User: How does a nanobody grip a helical surface made largely of alanine and serine, with only a few longer side chains to hold? That is the problem at this site on a DUF982 domain-containing protein from Mesorhizobium sp.

Target: MKVGSFSHPIHVFVGLGFPYEISSVMEACQVLDEWSGSRTSIHAATSAACRSALAGKTDVESARLAFEAFALAQGILAPDALQAGDEQSDRFSVSVN

Starting nanobody: EVQLQASGGGLVQAGGSLRLSCAASGSFLLILGSAWYRQSPGKERELVAKSEGGTTTYADSVKGRFTISNDAAKNTVDLQMNSLKPEDTAVYYCNAIVVVRRRGRVGVEDVWGQGTQVTVSS

This is the structural model for those sequences.
């Protein structure tokens, strides 16, 4: 049984630079729980959103968007032509203020 | 762009109550979390209450007296402050972590409202 499956997977560079496919809230939670980078307010808010969705309190799409934004903010979001929101191969850039 | 508007401050006697409100406006996809902070003159800004993932957290000095709540219909986060003490006198700031889309770019922003003064007289 899939718990919290994403509508579209998110590919991220973690560890040795190989992209991993994150296709569920559970997988997103694992990345966030094992995060070795800065644990900022953004990391905390993203973790809370994903845990809430894993617990069934909030919708999965909100958690997916939060994780995608987090990954982009951390510079680990890998390109995914299938995931580019029908705009195909859009590049994302993120400023954290 | 996302803006936060804090309101509801004022002058109140010790033992009284105030309700602060923080309204979010602008274009955003979702709010991941929200908080109230306060700052007294000459001191560091401190967390008062935070709501994220359906969980609330309070500073020890306000626990049991203050309550943070969300109103999704109004896009507001409120802080009910009861049994106010002179030590609660400060400028109160609301804060939110929001996910936005700007011309096809997805990002996350840490947004702050302008402060609202709360003064508690003895």
């Amino acid at each position: 049984m899939k718990v919290g499956s994403f509508s579209h997977p998110i590919h991220v560079f973690v560890g040795l630079g190989f992209p991993y496919e994150i296709s569920s809230v559970m997988e997103a939670c694992q990345v966030l729980d094992e995060w070795s980078g800065s644990r900022t307010s953004i990391h905390a808010a993203t973790s809370a959103a994903c845990r809430s969705a894993l617990a069934g309190k909030t919708d999965v799409e909100s958690a997916r968007l939060a994780f995608e934004a987090f990954a982009l903010a951390q510079g680990i979001l890998a390109p995914d032509a299938l995931q580019a929101g029908d705009e195909q191969s859009d590049r994302f850039s993120v400023s954290v203020n | 762009e996302v803006q936060l508007q804090a309101s509801g401050g004022g002058l109140v006697q010790a033992g009284g109550s105030l309700r602060l409100s923080c309204a979010a406006s602008g274009s955003f996809l979702l709010i991941l979390g929200s908080a109230w902070y306060r700052q007294s003159p000459g001191k560091e800004r401190e967390l008062v209450a935070k709501s994220e993932g359906g969980t609330t957290t309070y500073a020890d000095s306000v626990k049991g007296r203050f309550t943070i709540s969300n109103d999704a219909a109004k896009n507001t986060v409120d802080l009910q402050m009861n049994s106010l003490k002179p030590e609660d006198t400060a400028v109160y700031y609301c804060n939110a972590i929001v996910v936005v889309r700007r011309r096809g770019r997805v990002g996350v922003e840490d947004v702050w409202g302008q402060g609202t003064q709360v003064t508690v007289s003895s």

Reply: Such a surface offers few charges to pair with, so shape and nonpolar contact are likely to matter. Every structure and binding effect here is a computed prediction, not a measurement. Numbering runs sequentially along each chain rather than following an antibody scheme. Each step is compared with the parent, the best design so far, beginning with a nanobody that the prediction cannot place reliably on the target.

User: The first step is R105L in CDR3, where the arginine has no defined contacts. Is it expected to be affinity-enhancing or affinity-reducing?

Reply: Expected to be neither. Trading a charge for a hydrophobic side chain leaves the placement uncertain, so the parent stays.

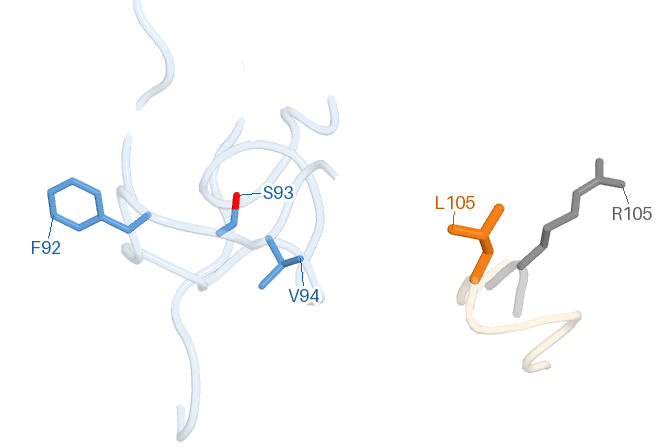
R105L near target F92, S93 and V94, with the old side chain gray, the new one orange and target residues blue. Only one of the repeated predictions is pictured each time, with dashes for its possible hydrogen bonds; a bond that most other predictions lack is treated as absent in the text.

User: Neither valine in V106T+V108A, also in CDR3, has an established partner. Does this variant retain, exceed or fall short of the parent's binding?

Reply: It is predicted to exceed it and becomes the parent. A defined pose emerges: T106 rests against target L65, E68 and A69 and hydrogen-bonds to E68, while A108 sits against target I42 and A69. Threonine adds a hydroxyl to a valine-like shape, and alanine may let the loop lie closer, but their contributions can't be separated.

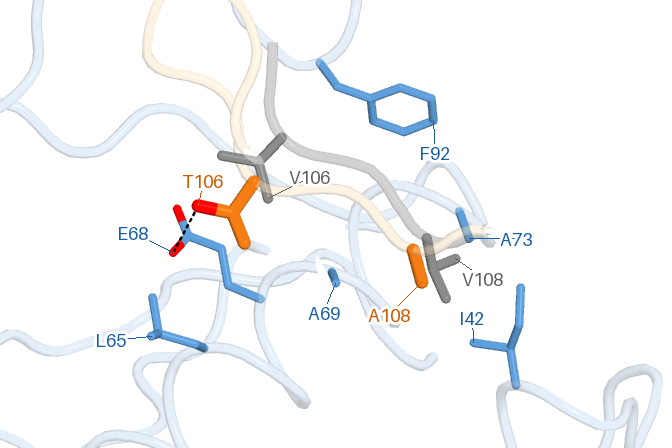
V106T+V108A with target I42, L65, E68 and A69.

User: The binder's G107 grazes target A69 and L72, and A108 meets I42 and A69. Does binding get worse or better with G107V+A108V?

Reply: Much worse, most likely, and the pose becomes uncertain again. Adjacent branched side chains may hold the loop off the target, though either could be responsible.

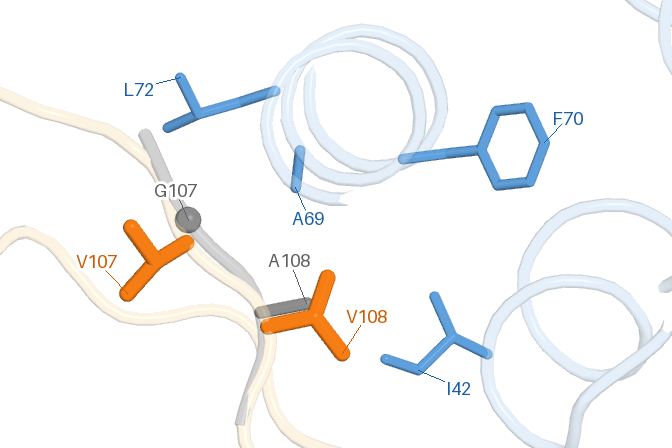
G107V+A108V with target I42, A69, F70 and L72.

User: In CDR1, L30 lies against target S62 and L65. What does L30Y do to binding?

Reply: It is predicted to impair it severely, leaving no dependable pose. Tyrosine's rigid ring and hydroxyl probably suit this spot less well than a flexible aliphatic side chain.

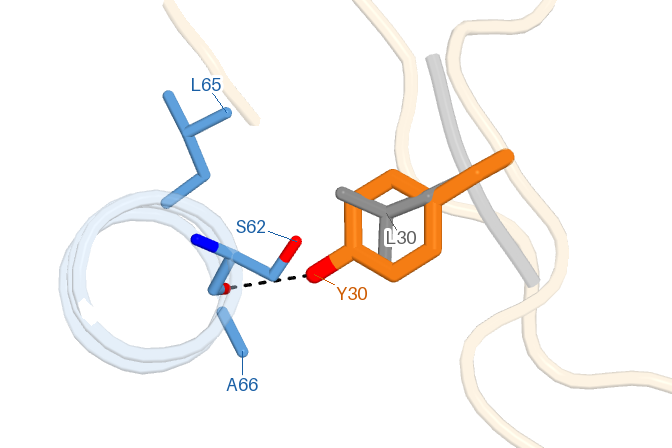
L30Y with target S62, L65 and A66.

User: In CDR3, V99 contacts target A69, while R103 has no consistent partner. Is binding preserved in V99P+R103G?

Reply: No, it's predicted to fall sharply, with no settled placement. Proline restricts the backbone and glycine loosens it, so either might disturb the loop's shape.

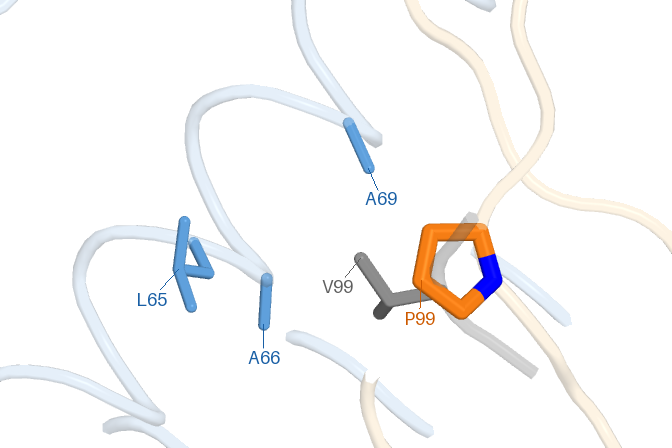
V99P laid onto the parent's pose, with target L65, A66 and A69.

User: E52 in CDR2 rests on target A45 and A48. Is E52L expected to enhance or reduce affinity?

Reply: Expected to reduce it, and the pose is no longer reliable. Leucine looks a natural partner for alanines, so the contacts don't explain this. Perhaps glutamate's unbranched stem lies along them while its charged tip stays in water.

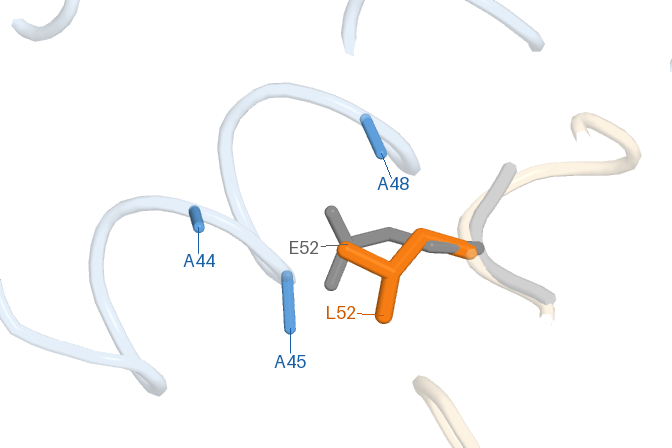
E52L with target A44, A45 and A48.

User: The binder's L29 touches target L65, and A108 touches I42 and A69. Does L29R+A108R retain, exceed or fall short of the parent's binding?

Reply: It falls far short in the prediction and has no clear pose. Both substitutions bring a long, charged side chain to a nonpolar contact, which is probably costly, though the blame can't be divided.

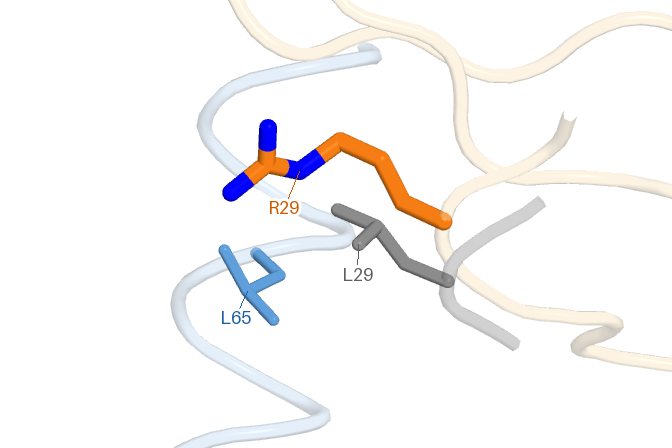
L29R laid onto the parent's pose, with target L65.

User: L32 in CDR1 sits against target A45 and A66. Is binding worse or better with L32I?

Reply: Better, most likely, and this becomes the parent. I32 keeps those partners and also reaches target A49. Elsewhere, the binder's V99 gains target L65, while its E52 loses A45. The two side chains are isomers, so the predicted gain probably comes from shape, with branching nearer the backbone fitting the alanines more snugly.

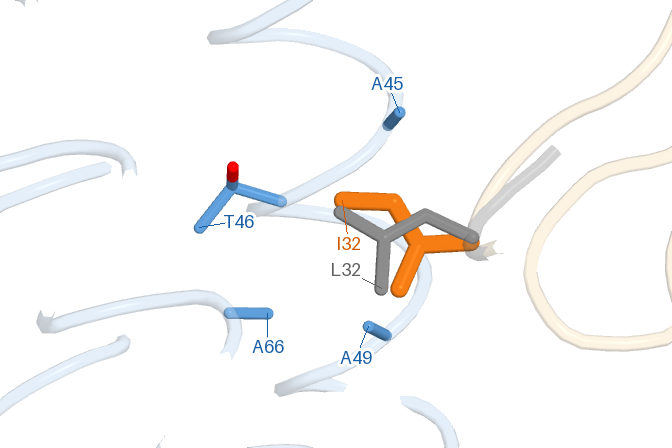
L32I with target A45, T46, A49 and A66.

User: With I32 on target A45, A49 and A66, and G107 brushing A69 and L72, what does I32L+G107T do?

Reply: It impairs predicted binding. L32 gives up target A49, and T107 touches as lightly as glycine did. The binder's A108 also loses target A69, although E52 regains A45 and D110 hydrogen-bonds to target S41. Undoing L32I plausibly explains part of the decline, while threonine's share is unknown.

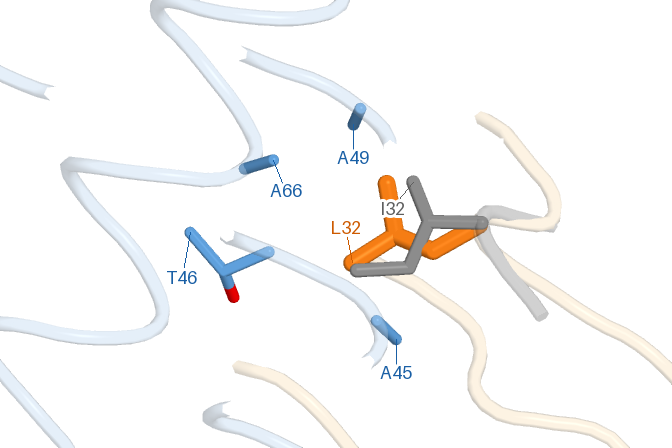
I32L with target A45, T46, A49 and A66.

User: The binder's L30 still lies on target S62 and L65. Is binding preserved with L30H?

Reply: No, the predicted loss is large, and the nanobody has no clear placement. Histidine is smaller than tyrosine yet fares similarly, suggesting that flat rings with polar atoms are a poor match here.

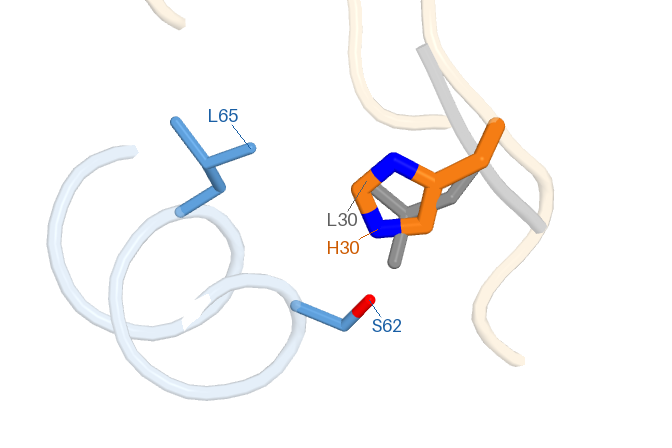
L30H with target S62 and L65.

User: G107R replaces only the glycine that skims target A69 and L72. Is it expected to enhance or reduce affinity?

Reply: Expected to reduce it. R107 makes the same faint contacts, the binder's A108 loses target A69, and its E52 shifts from target A48 to A44. The side chain seems to add nothing useful, and the loop may depend on glycine's backbone freedom.

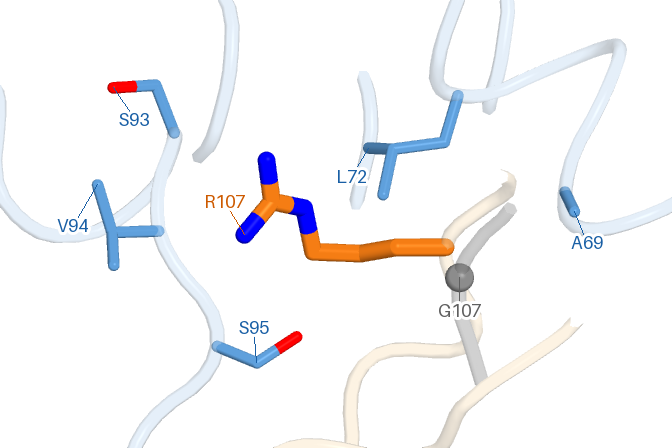
G107R near target A69, L72 and V94, with the earlier binder laid onto the new pose.

User: G53 in CDR2 lightly touches target A48 and S52, while A108 meets I42 and A69. Does G53K+A108Y retain, exceed or fall short of the parent's binding?

Reply: It is predicted to fall far short, without a reliable pose. Both substitutions add bulk where small residues approach the target, so crowding at either is plausible.

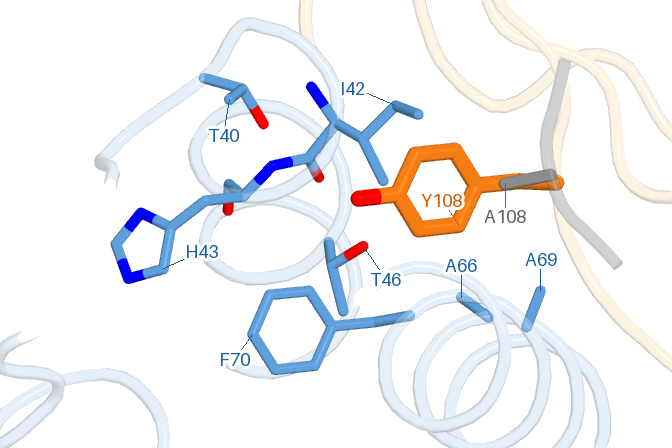
A108Y laid onto the parent's pose, with target I42, T46, A69 and F70.

User: In CDR1, I32 contacts target A45, A49 and A66, and G33 just reaches A45. Is binding worse or better with I32P+G33L?

Reply: Far worse, most likely, with the placement now uncertain. Proline removes isoleucine's reach and constrains the backbone, while leucine may not fit in glycine's place. Either could be enough.

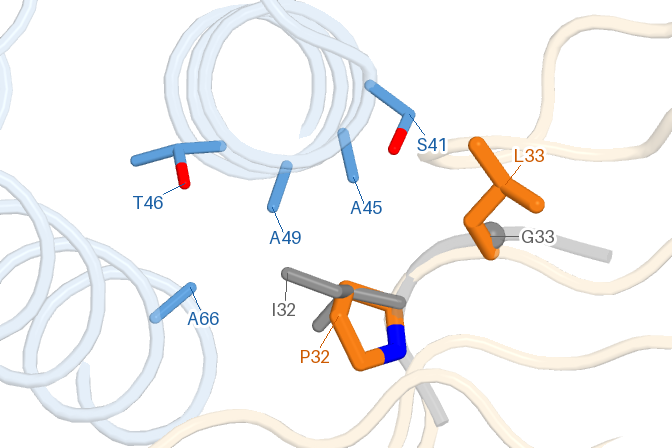
I32P+G33L with target S41, A45, A49 and A66.

User: The binder's E52 rests on target A48, and G107 grazes A69 and L72. What does E52S+G107E do?

Reply: It is predicted to impair binding. S52 in the binder only brushes target A45 and A48, E107 adds no firmer contact, and A108 loses target A69. Serine may be too short, but every replacement of G107 so far also accompanies a predicted decline, so the cause is unresolved.

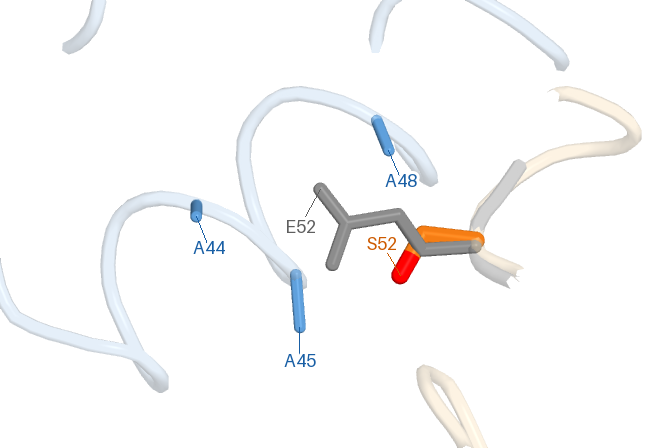
E52S with target A44, A45 and A48.

User: The binder's G33 skims target A45, and R105 now lies against target L72. Is binding preserved in G33S+R105L?

Reply: Preserved and improved, by prediction, so this is the new parent. S33 still skims A45, and L105 touches L72 only lightly. The binder's E52 regains target A45 and D110 hydrogen-bonds to target S41, while A108 loses A69. The substituted residues' own contacts don't explain the gain, which may reflect a small resettling of the loops. R105L alone changes little in the starting design, but that design lacks a defined pose, so G33S can't claim the credit.

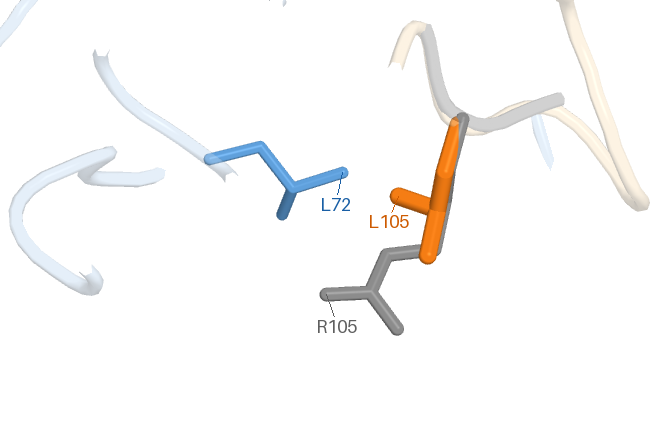
R105L beside target L72, with the earlier binder laid onto the new pose.

User: In this parent, I32 contacts target A45 and A66. Is I32F expected to enhance or reduce affinity?

Reply: Expected to reduce it greatly, leaving no dependable pose. Phenylalanine is hydrophobic too, but its ring is probably too large for a space that distinguishes even leucine from isoleucine.

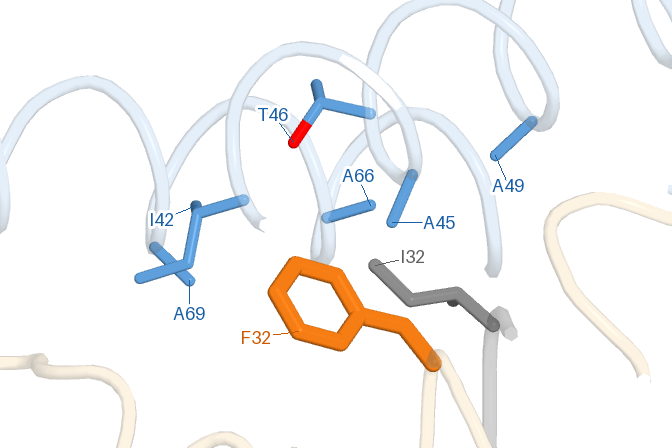
I32F with target I42, A45, A49 and A66.

User: The binder's G53 brushes target A48, A49 and S52, and R101 in CDR3 grazes L65. Does G53Y+R101W retain, exceed or fall short of the parent's binding?

Reply: It falls far short in the prediction, and the pose becomes unclear. Either ring may prevent a close approach. This echoes the earlier variant with lysine at binder position 53, though neither isolates that position.

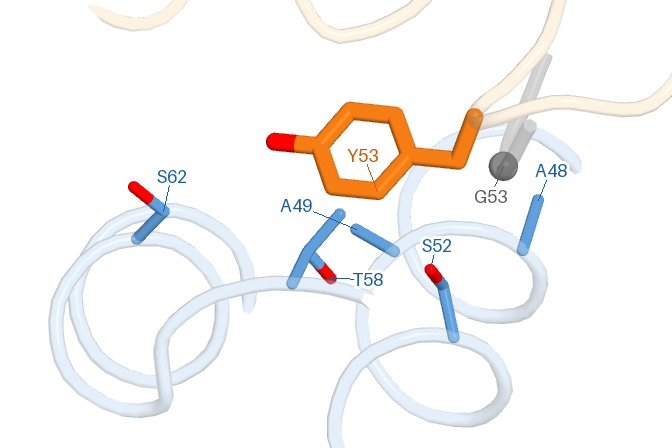
G53Y with target A48, A49, S52 and S62.

User: Is binding worse or better when L30V shortens the leucine lying on target S62 and L65?

Reply: Most likely neither, so the parent stays. V30 loses L65 and only brushes S62. Considered alongside tyrosine and histidine, this suggests that avoiding a polar ring matters more here than keeping leucine's full contact.

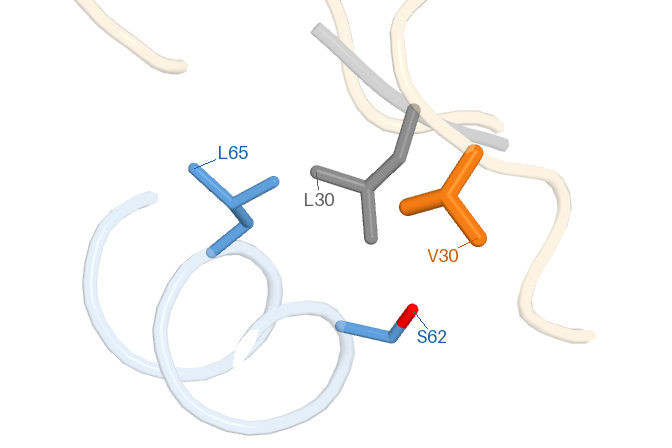
L30V with target S62 and L65.

User: The binder's R101 grazes target L65, and T106 now rests against E68. What does R101S+T106N do?

Reply: It impairs predicted binding. S101 has no consistent partner, and N106 hydrogen-bonds to E68 without threonine's snug contact. The binder's V99 loses target L65, although A108 regains A69. Lost nonpolar contact may outweigh the hydrogen bond, but neither substitution is isolated.

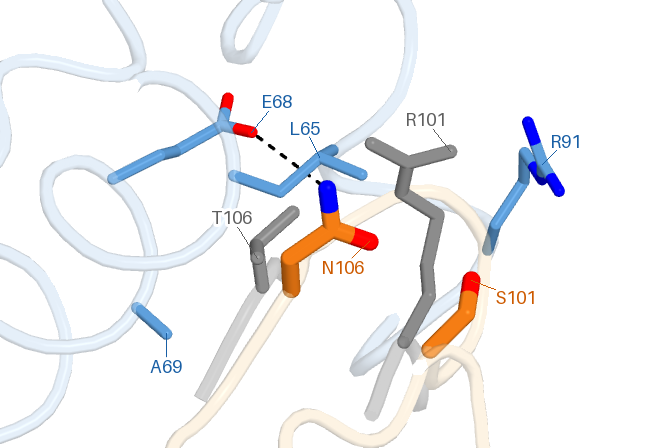
R101S+T106N with target L65, E68, A69 and R91.

User: Which design comes out best overall?

Reply: The one carrying L32I+G33S+R105L+V106T+V108A. Its predicted binding is far better than the starting design's, though confidence in the interface is only moderate.

Final nanobody: EVQLQASGGGLVQAGGSLRLSCAASGSFLLIISSAWYRQSPGKERELVAKSEGGTTTYADSVKGRFTISNDAAKNTVDLQMNSLKPEDTAVYYCNAIVVVRRRGLTGAEDVWGQGTQVTVSS

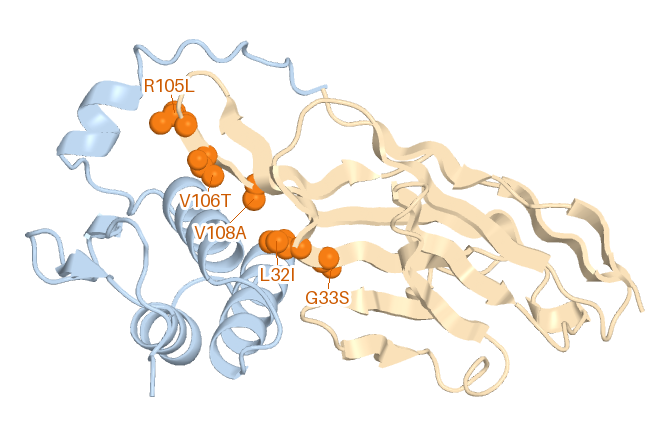
The final complex, with the target pale blue, the binder pale orange and the side chains that differ from the start as orange spheres.

User: What does this target want from a binder?

Reply: The predictions favor compact aliphatic side chains fitted closely to its helices. In CDR1, L29 and L30 cover target L65, with L30 also on S62 and valine tolerated in its place. I32 meets target A45 and A66, and is preferred to leucine. In CDR3, I97 lies on target I42 and A45, V99 on L65, A66 and A69, and the small A108 on I42.

Polar residues complete the modelled interface: the binder's E52 lies along target A45 and A48, T106 rests against E68, and D110 hydrogen-bonds to S41. The I97 and D110 positions are never varied, so their needs are inferred from contacts alone.

The predictions favor keeping glycine at binder position 107 and glutamate at 52, and avoiding rings at 30 and 32. Less certainly, since the evidence comes from paired substitutions, they disfavor bulk at 33, 53 and 108, charge at 29, and proline at 32 or 99. Extra hydrophobicity alone does not appear to be enough on this surface, where a side chain also has to fit.